# Designing a minibinder against an S24 family peptidase

The target is an S24 family peptidase from Neisseriaceae, possibly a single domain of it. Its binding site spans strands, loops and helical segments, mixing hydrophobic and polar residues.

Target sequence: MCNNKGCSKSDDPSGDHIRFERLDVIAALGDGYINNETAEVVDFVHVDKAWAREKLGGNLSRIQVITARGDSMQGTIEDGDVLFVDTSVRSFEGEGVYLLSFADGLKAKRLQASVSGGLLVISDNPLYRTETIENDKLEKLIICGKVRGAWHLSGF

Starting binder, 68 residues with two helices joined by a loop: SLIETQLEALEEHHEATQDRLVDKLFRKLRENSGASREVKRRIFRDFVKEYFKAQEFYRKARAAILAQ

In silico complex, binder last:
Amino acid sequence: MCNNKGCSKSDDPSGDHIRFERLDVIAALGDGYINNETAEVVDFVHVDKAWAREKLGGNLSRIQVITARGDSMQGTIEDGDVLFVDTSVRSFEGEGVYLLSFADGLKAKRLQASVSGGLLVISDNPLYRTETIENDKLEKLIICGKVRGAWHLSGF
Amino acid sequence: SLIETQLEALEEHHEATQDRLVDKLFRKLRENSGASREVKRRIFRDFVKEYFKAQEFYRKARAAILAQ
Repeated sequence: MCNNKGCSKSDDPSGDHIRFERLDVIAALGDGYINNETAEVVDFVHVDKAWAREKLGGNLSRIQVITARGDSMQGTIEDGDVLFVDTSVRSFEGEGVYLLSFADGLKAKRLQASVSGGLLVISDNPLYRTETIENDKLEKLIICGKVRGAWHLSGF
Repeated sequence: SLIETQLEALEEHHEATQDRLVDKLFRKLRENSGASREVKRRIFRDFVKEYFKAQEFYRKARAAILAQ
């Protein structure tokens, strides 16, 4: 397994790419139950450094690459997409797609400010309900990062 | 001021703690990528517990600094 010794910046001798270890993590359950429990490090994703700095921001060492599972964000994030998550984002900083931690897994959800001062937790798939989190329940929300980009992988 | 310096130090400590906890979560998930549902649930449960312990420490420390 790659740890911080070998993966923190670039392991590519050419210097034109940065390598990310892709983790196939448990995707968020749209209705709250996790059904895909098998996950493993599946491969490495090599990304052009200029593209990465432009699209993912300047702190590439804080980017985690994971595979999306489930359909709760269908229309924005499809099952099997590769997500680039900026884990330096630990609080709400405006509308966007965030990686949230629950006791049973990670979920990608859209967060939006509510006029009442709370947050809307939105599944972009309209078949799923939006949840409103407000008051003291806001402190129980755990933001692990912000999704900066997604790649759709078409199988052949 | 001394209070401002103490608050800045607390903020830096808290940010470092949060970074370490999130890094640990992803490291544990990678180390256990083929593990059972129960193992993965325990990893998330432990992360959540540590996260809220850090939040509580931060809240109490900040209150103590401001009460000086």

All structures and outcomes here come from computational prediction of the interface, not from measurement. Each variant is built on the template, the best design so far, and its substitutions carry forward only if it improves on that template.

## Arg30Leu+Arg37Pro+Phe44Val

Problem: What's the binding verdict on these substitutions?

Solution: Indifferent: no real change is predicted. The binder loses a salt bridge to target Glu21 and hydrogen bonds to target Gln64 and Tyr33. Leu30 still meets target Leu23, and Val44 target Gly105 and Leu106, which may suffice.

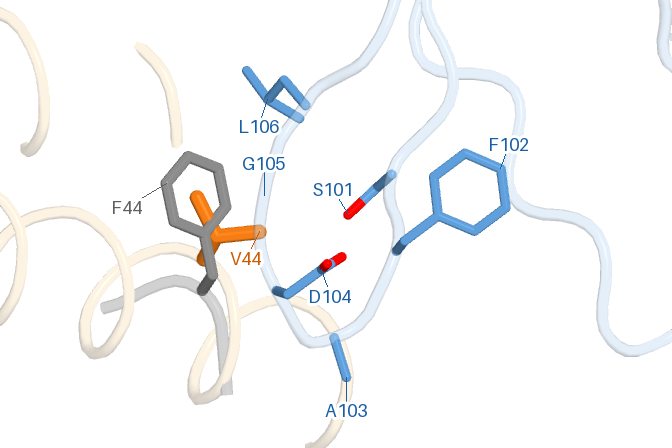
Phe44Val, with the old side chain gray, the new one orange and target residues Ser101 to Leu106 blue. Throughout, dashed lines are the polar contacts of just the one model drawn; the description keeps to bonds found in a majority of the models.

## Phe26Ser+Ala35His+Arg37Lys

Problem: Is binding preserved in this variant?

Solution: No, predicted binding falls sharply, and the binder cannot be placed reliably. Phe26 lies against target Gln64, Thr87, Leu99 and Leu106 in the template. Serine probably cannot fill that space, though the other substitutions may contribute.

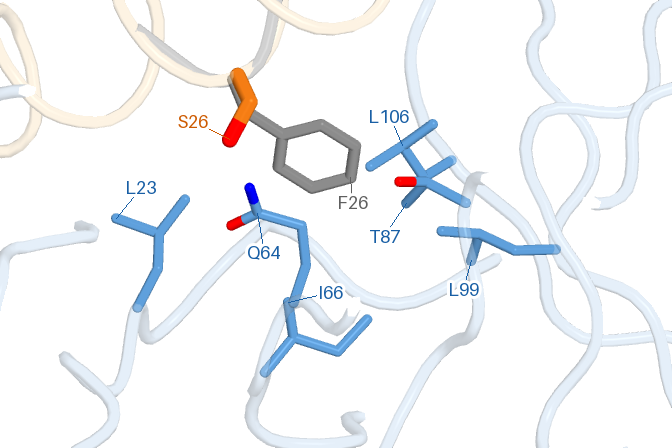
Phe26Ser, overlaid on the template's pose, near target Gln64, Thr87 and Leu99.

## Val22Gln

Problem: Would Val22Gln help or hurt the interaction?

Solution: Neither, really, in the prediction. Glutamine keeps valine's contact with target Thr87 and hydrogen-bonds to target Arg62, Arg90 and nearby backbone. Binder Phe26 loses target Leu106, perhaps offsetting those gains.

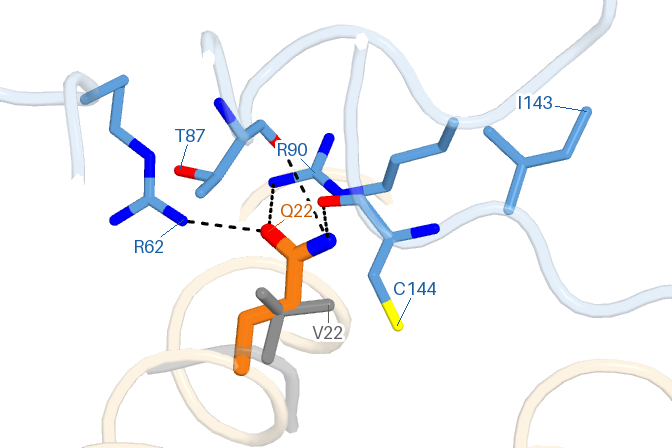
Val22Gln near target Arg62, Thr87 and Arg90.

## Leu29Gly+Glu31Arg+Lys40Ile

Problem: What's the verdict on this combination?

Solution: Unfavorable: weaker predicted binding. Binder position 29 only grazes the target, and positions 31 and 40 make no lasting contact before or after, so contacts explain little. Glycine may destabilize the first helix.

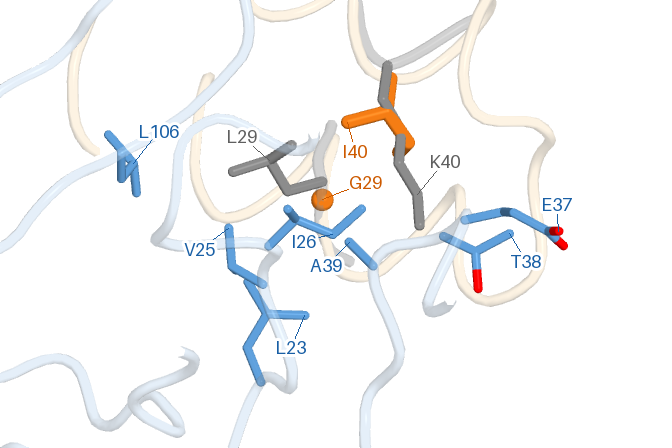
Lys40Ile and Leu29Gly near target Leu23, Val25 and Thr38.

## Phe26Gln+Lys40Ile+Arg41Val

Problem: Does binding survive these substitutions?

Solution: No, it's predicted to be greatly reduced, with no dependable binding arrangement. Polar glutamine may poorly replace a ring resting on target Leu99 and Leu106, although its effect is not isolated.

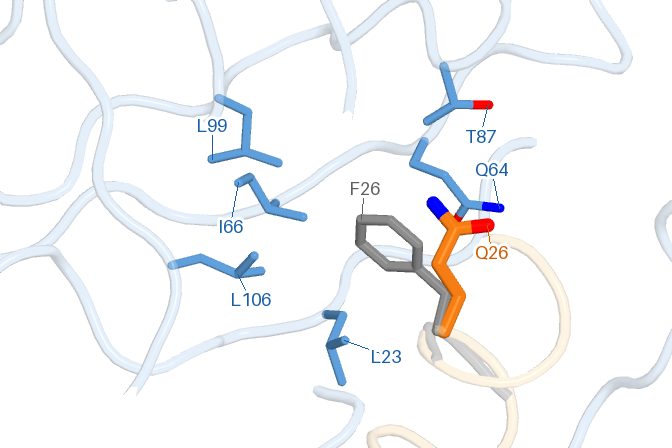
Phe26Gln, overlaid on the template's pose, near target Leu99 and Leu106.

## Glu31Ile+Gly34Leu+Lys40Met

Problem: Would this trio help or hurt?

Solution: Hurt, badly: the prediction no longer settles on a complex. Of the original residues, only Gly34 even brushes the target, at Ala39. The binder's loop may need glycine's small size or flexibility.

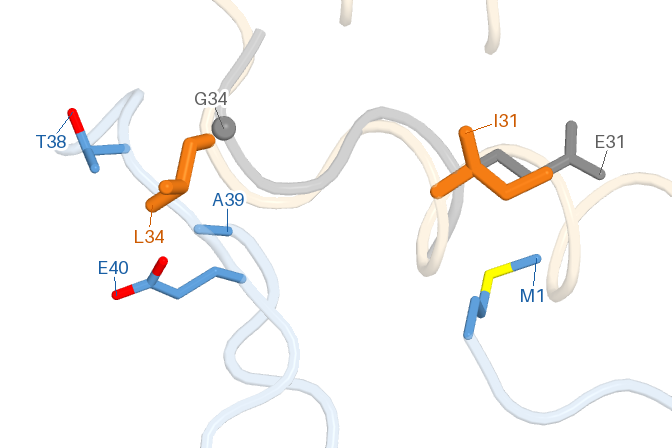
Glu31Ile and Gly34Leu, overlaid on the template's pose, near target Thr38, Ala39 and Glu40.

## Ser33Ala+Ala35Lys+Val48Gln

Problem: What's the binding verdict here?

Solution: Favorable: stronger predicted binding, making this the template. Gln48 keeps valine's packing against target Ile142, while its amide adds a hydrogen bond to the target's Phe102 backbone. Binder Ala33 settles against target Glu40, and Lys35 skims target Thr38. The credit cannot be apportioned.

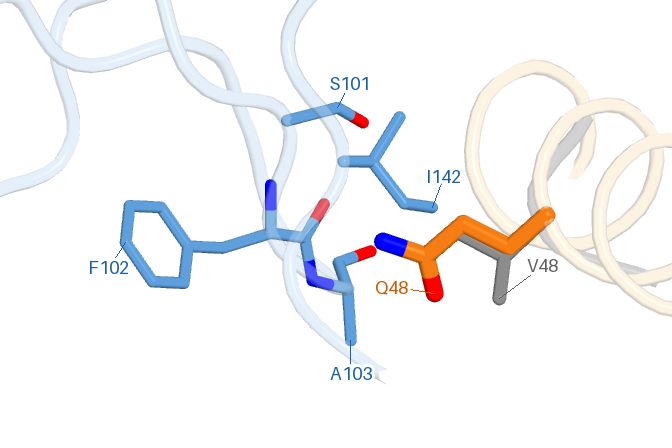
Val48Gln near target Phe102 and Ile142.

## Phe26Tyr+Phe44Asp+Phe52Tyr

Problem: Is binding preserved in this variant?

Solution: Yes, essentially, as modelled. Both tyrosines retain ring packing and add backbone hydrogen bonds, Tyr26 to target Cys144 and Tyr52 to target Lys140. Asp44 keeps only target Gly105, and binder Gln48 loses its hydrogen bond, so gains and losses may cancel.

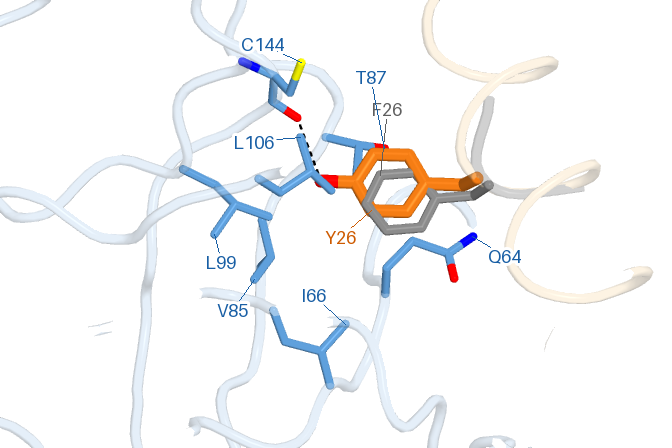
Phe26Tyr near target Gln64, Leu99 and Cys144.

## Phe44His

Problem: Would Phe44His help or hurt the interaction?

Solution: Help, the prediction says, and this becomes the template. Like phenylalanine, histidine rests against target Gly105 and Leu106, but it also hydrogen-bonds to target Ser101 and the Phe102 backbone. A ring bearing nitrogens apparently suits this partly polar surface.

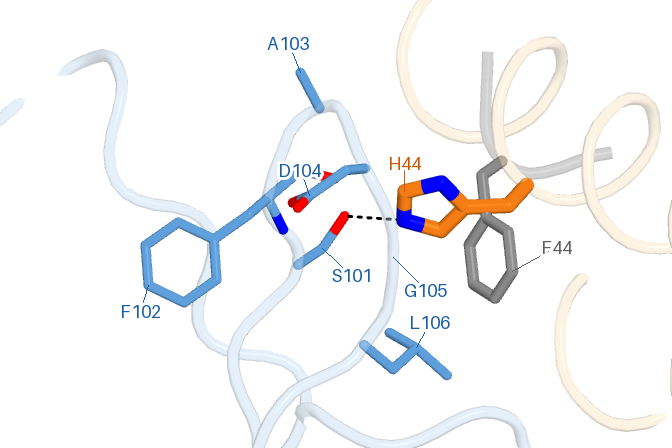
Phe44His near target Ser101, Phe102 and Gly105.

## Phe26Leu+Tyr51Arg+Phe52Gln

Problem: What's the verdict on replacing these rings?

Solution: Unfavorable: weaker binding is expected, and the binder shifts. Leu26 lacks phenylalanine's contacts with target Gln64 and Leu99, and Gln52 lets go of target Lys140 and Ile142. A hydrogen bond from Arg51 to the target's Glu139 backbone seemingly cannot compensate.

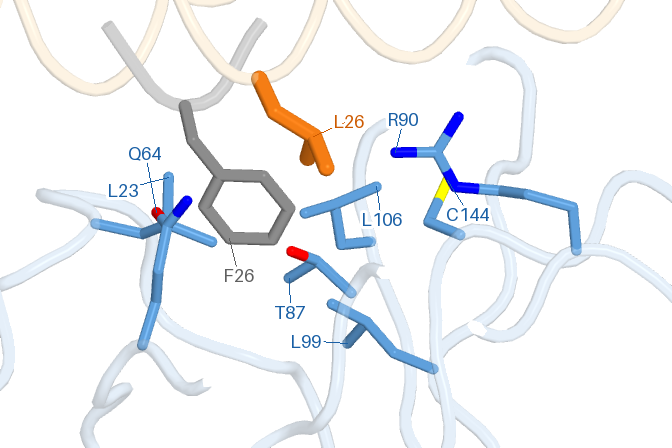
Phe26Leu near target Leu23, Gln64 and Thr87.

## Phe26Arg+Arg37Met+Gln48Arg

Problem: Does this variant retain binding?

Solution: No, predicted binding drops steeply, leaving no trustworthy pose. Arginine puts charge where Phe26 meets target Leu23 and Leu99, and bulk where Gln48 bonds to target Ser101 and Phe102. Either could be responsible, as could Met37.

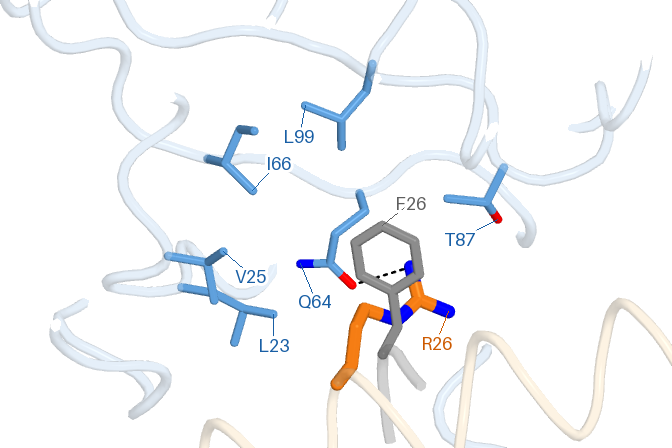
Phe26Arg near target Leu23, Gln64 and Leu99.

## Lys35Ser+Lys40Leu+Gln48Val

Problem: Would these substitutions help or hurt?

Solution: Neither, by prediction. Val48 keeps target Ile142 but forfeits glutamine's hydrogen bonds. Leu40 gains packing against target Ala28 and Ala39, possibly balancing the loss.

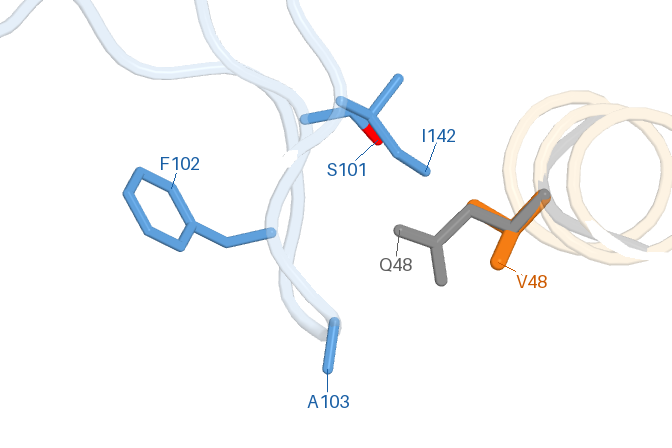
Gln48Val near target Ser101, Phe102 and Ile142.

## Asp23Leu+Gln48Val+Gln55Thr

Problem: What's the binding verdict on this set?

Solution: Unfavorable: weaker computed binding. Binder position 23 trades its salt bridge with target Arg62 for simple packing. Val48 loses hydrogen bonds to target Ser101 and Phe102, and Thr55 to target Glu139. These polar losses plausibly add up.

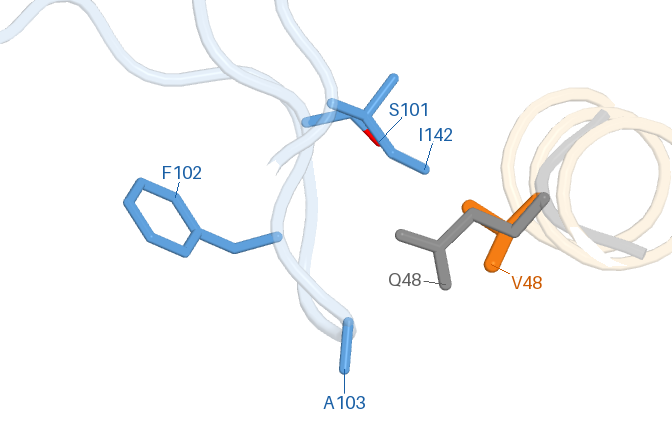
Gln48Val beside target Ser101, Ala103 and Ile142.

## Phe47Met

Problem: Is binding preserved with Phe47Met?

Solution: Yes, predicted binding is essentially preserved. The ring packs against target Ile142 and Cys144, whereas methionine makes only glancing contacts. New packing of binder Gln48 against target Phe102 and Ala103 may compensate.

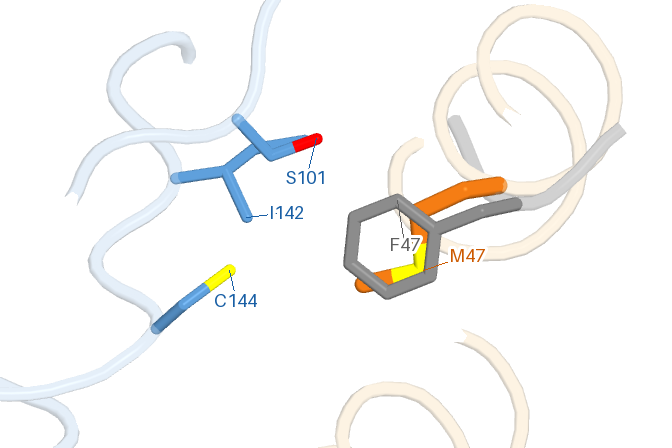
Phe47Met near target Ser101, Ile142 and Cys144.

## Lys40Leu+His44Ser+Gln48Val

Problem: Would this combination help or hurt?

Solution: Hurt, as modelled. Binder positions 44 and 48 both lose their hydrogen bonds to target Ser101 and Phe102. Because Lys40Leu+Gln48Val is tolerated alongside Lys35Ser, suspicion falls on Ser44, probably too short to replace histidine.

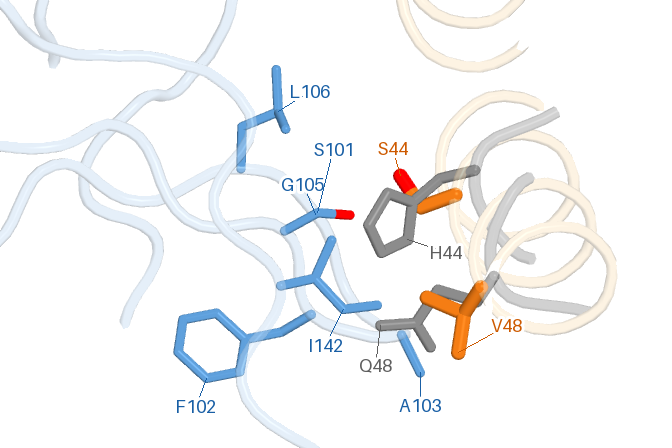
Gln48Val and His44Ser near target Ser101, Phe102 and Gly105.

## Val22Leu+Arg30Thr+Gln48Ser

Problem: What's the verdict on this variant?

Solution: Indifferent: predicted binding holds, although the binder repositions. Leu22 packs as valine does, Thr30 keeps target Leu23 but loses the salt bridge to target Glu21, and binder positions 44 and 48 lose their hydrogen bonds. The contacts don't explain this tolerance.

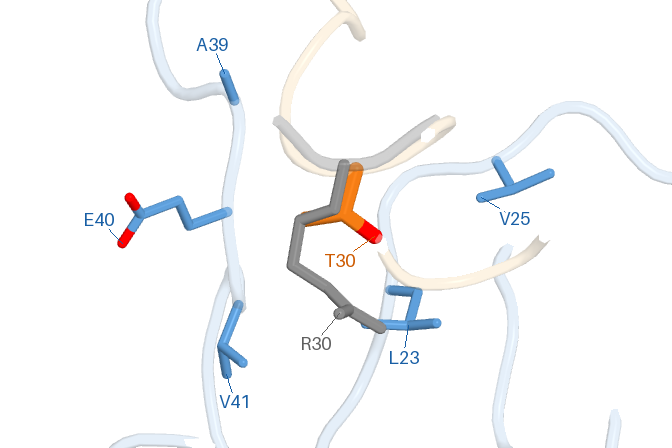
Arg30Thr, with the template overlaid on the new pose, near target Leu23 and Val25.

## Leu25Tyr+Lys40Leu+Phe52Leu

Problem: Is binding preserved after these substitutions?

Solution: Preserved and improved in the prediction, so this becomes the template. Leu40 packs against target Thr38 and Ala39, where lysine has no stable contact. Tyr25 retains target Leu106, and Leu52 target Lys140 and Ile142. Binder Glu15 gains a salt bridge to target Arg90, while binder Asp23 loses its own to target Arg62. Leu40 may contribute, but earlier variants containing it show no gain.

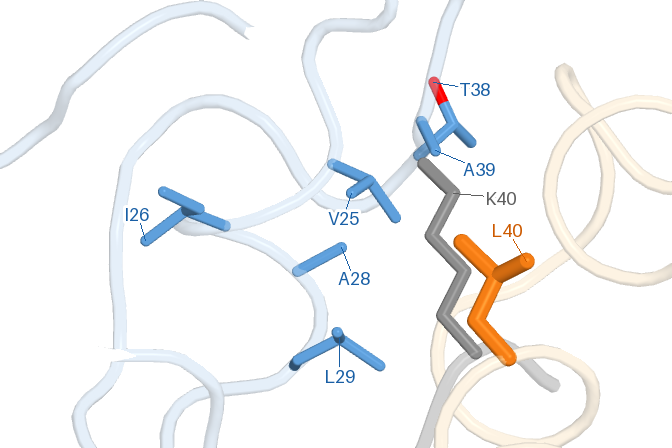
Lys40Leu near target Ala28, Thr38 and Ala39.

## His44Leu

Problem: Would His44Leu help or hurt the interaction?

Solution: Hurt: predicted binding is far weaker. Leucine cannot make histidine's hydrogen bond to the target's Phe102 backbone and only skims that surface. Binder Arg37 also loses its bonds to target Ala28, Gly30 and Glu37, suggesting that histidine helps seat the second helix.

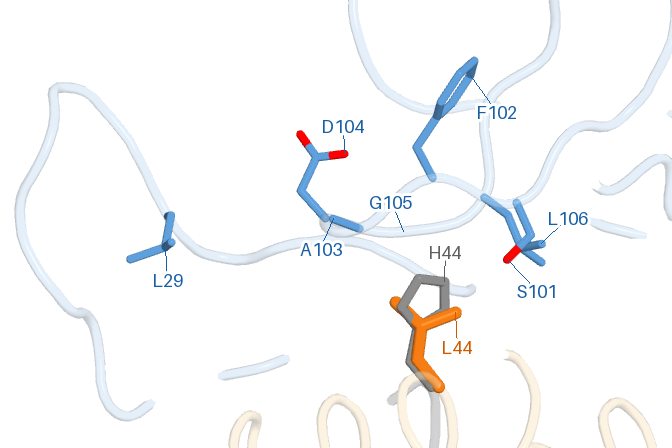
His44Leu near target Leu29, Phe102 and Gly105.

## Phe26Thr+Gly34Trp+Arg59His

Problem: What's the binding verdict on this trio?

Solution: Strongly unfavorable: much weaker predicted binding, with no credible placement. The variant replaces a ring against target Gln64 and Thr87, a glycine backbone-bonded to target Ala39, and an arginine paired with target Glu139. Any of these could matter.

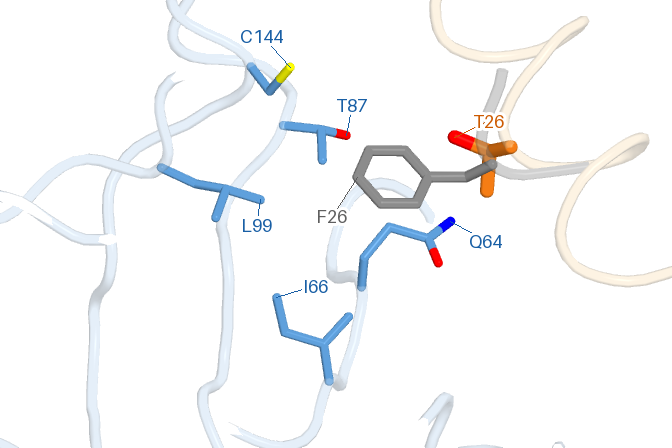
Phe26Thr, overlaid on the template's pose, near target Gln64 and Thr87.

## The resulting design

The best design carries Leu25Tyr+Ser33Ala+Ala35Lys+Lys40Leu+Phe44His+Val48Gln+Phe52Leu. Its interface is modelled confidently, and its predicted binding far exceeds the starting binder's.

Final sequence: SLIETQLEALEEHHEATQDRLVDKYFRKLRENAGKSREVLRRIHRDFQKEYLKAQEFYRKARAAILAQ

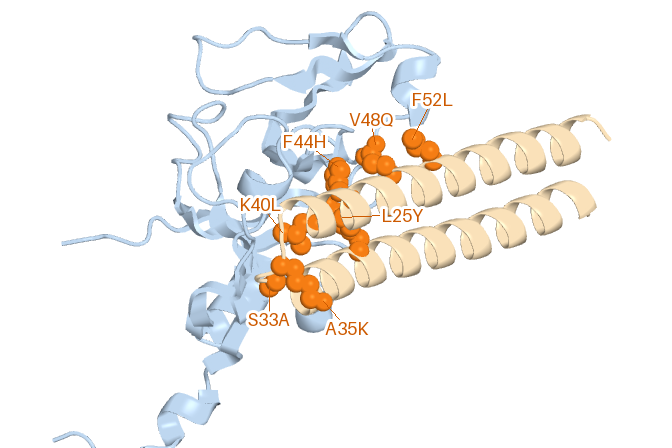
The final complex, with the target pale blue, the binder pale orange and substituted side chains as orange spheres.

## What this target wants

On the binder's first helix, the predictions favor phenylalanine or tyrosine at position 26, facing target Gln64 and Thr87. Every variant without a ring there fares worse, though each carries other substitutions. Acidic binder residues 15 and 19 pair with target arginines, while positions 22 and 30 tolerate change.

On the second helix, the clearest preference is histidine at 44, which combines packing with a hydrogen bond to the target's Phe102 backbone. Glutamine at 48 adds neighboring hydrogen bonds but is sometimes replaceable. Hydrophobic side chains at binder positions 47, 51 and 52 cover target Ile142, and leucine fits at 40.

The predictions argue against leucine or serine at 44 and, less directly, against bulky replacements for the binder's Gly34, glycine at its position 29, or stripping polar contacts from positions 23, 48 and 55 together.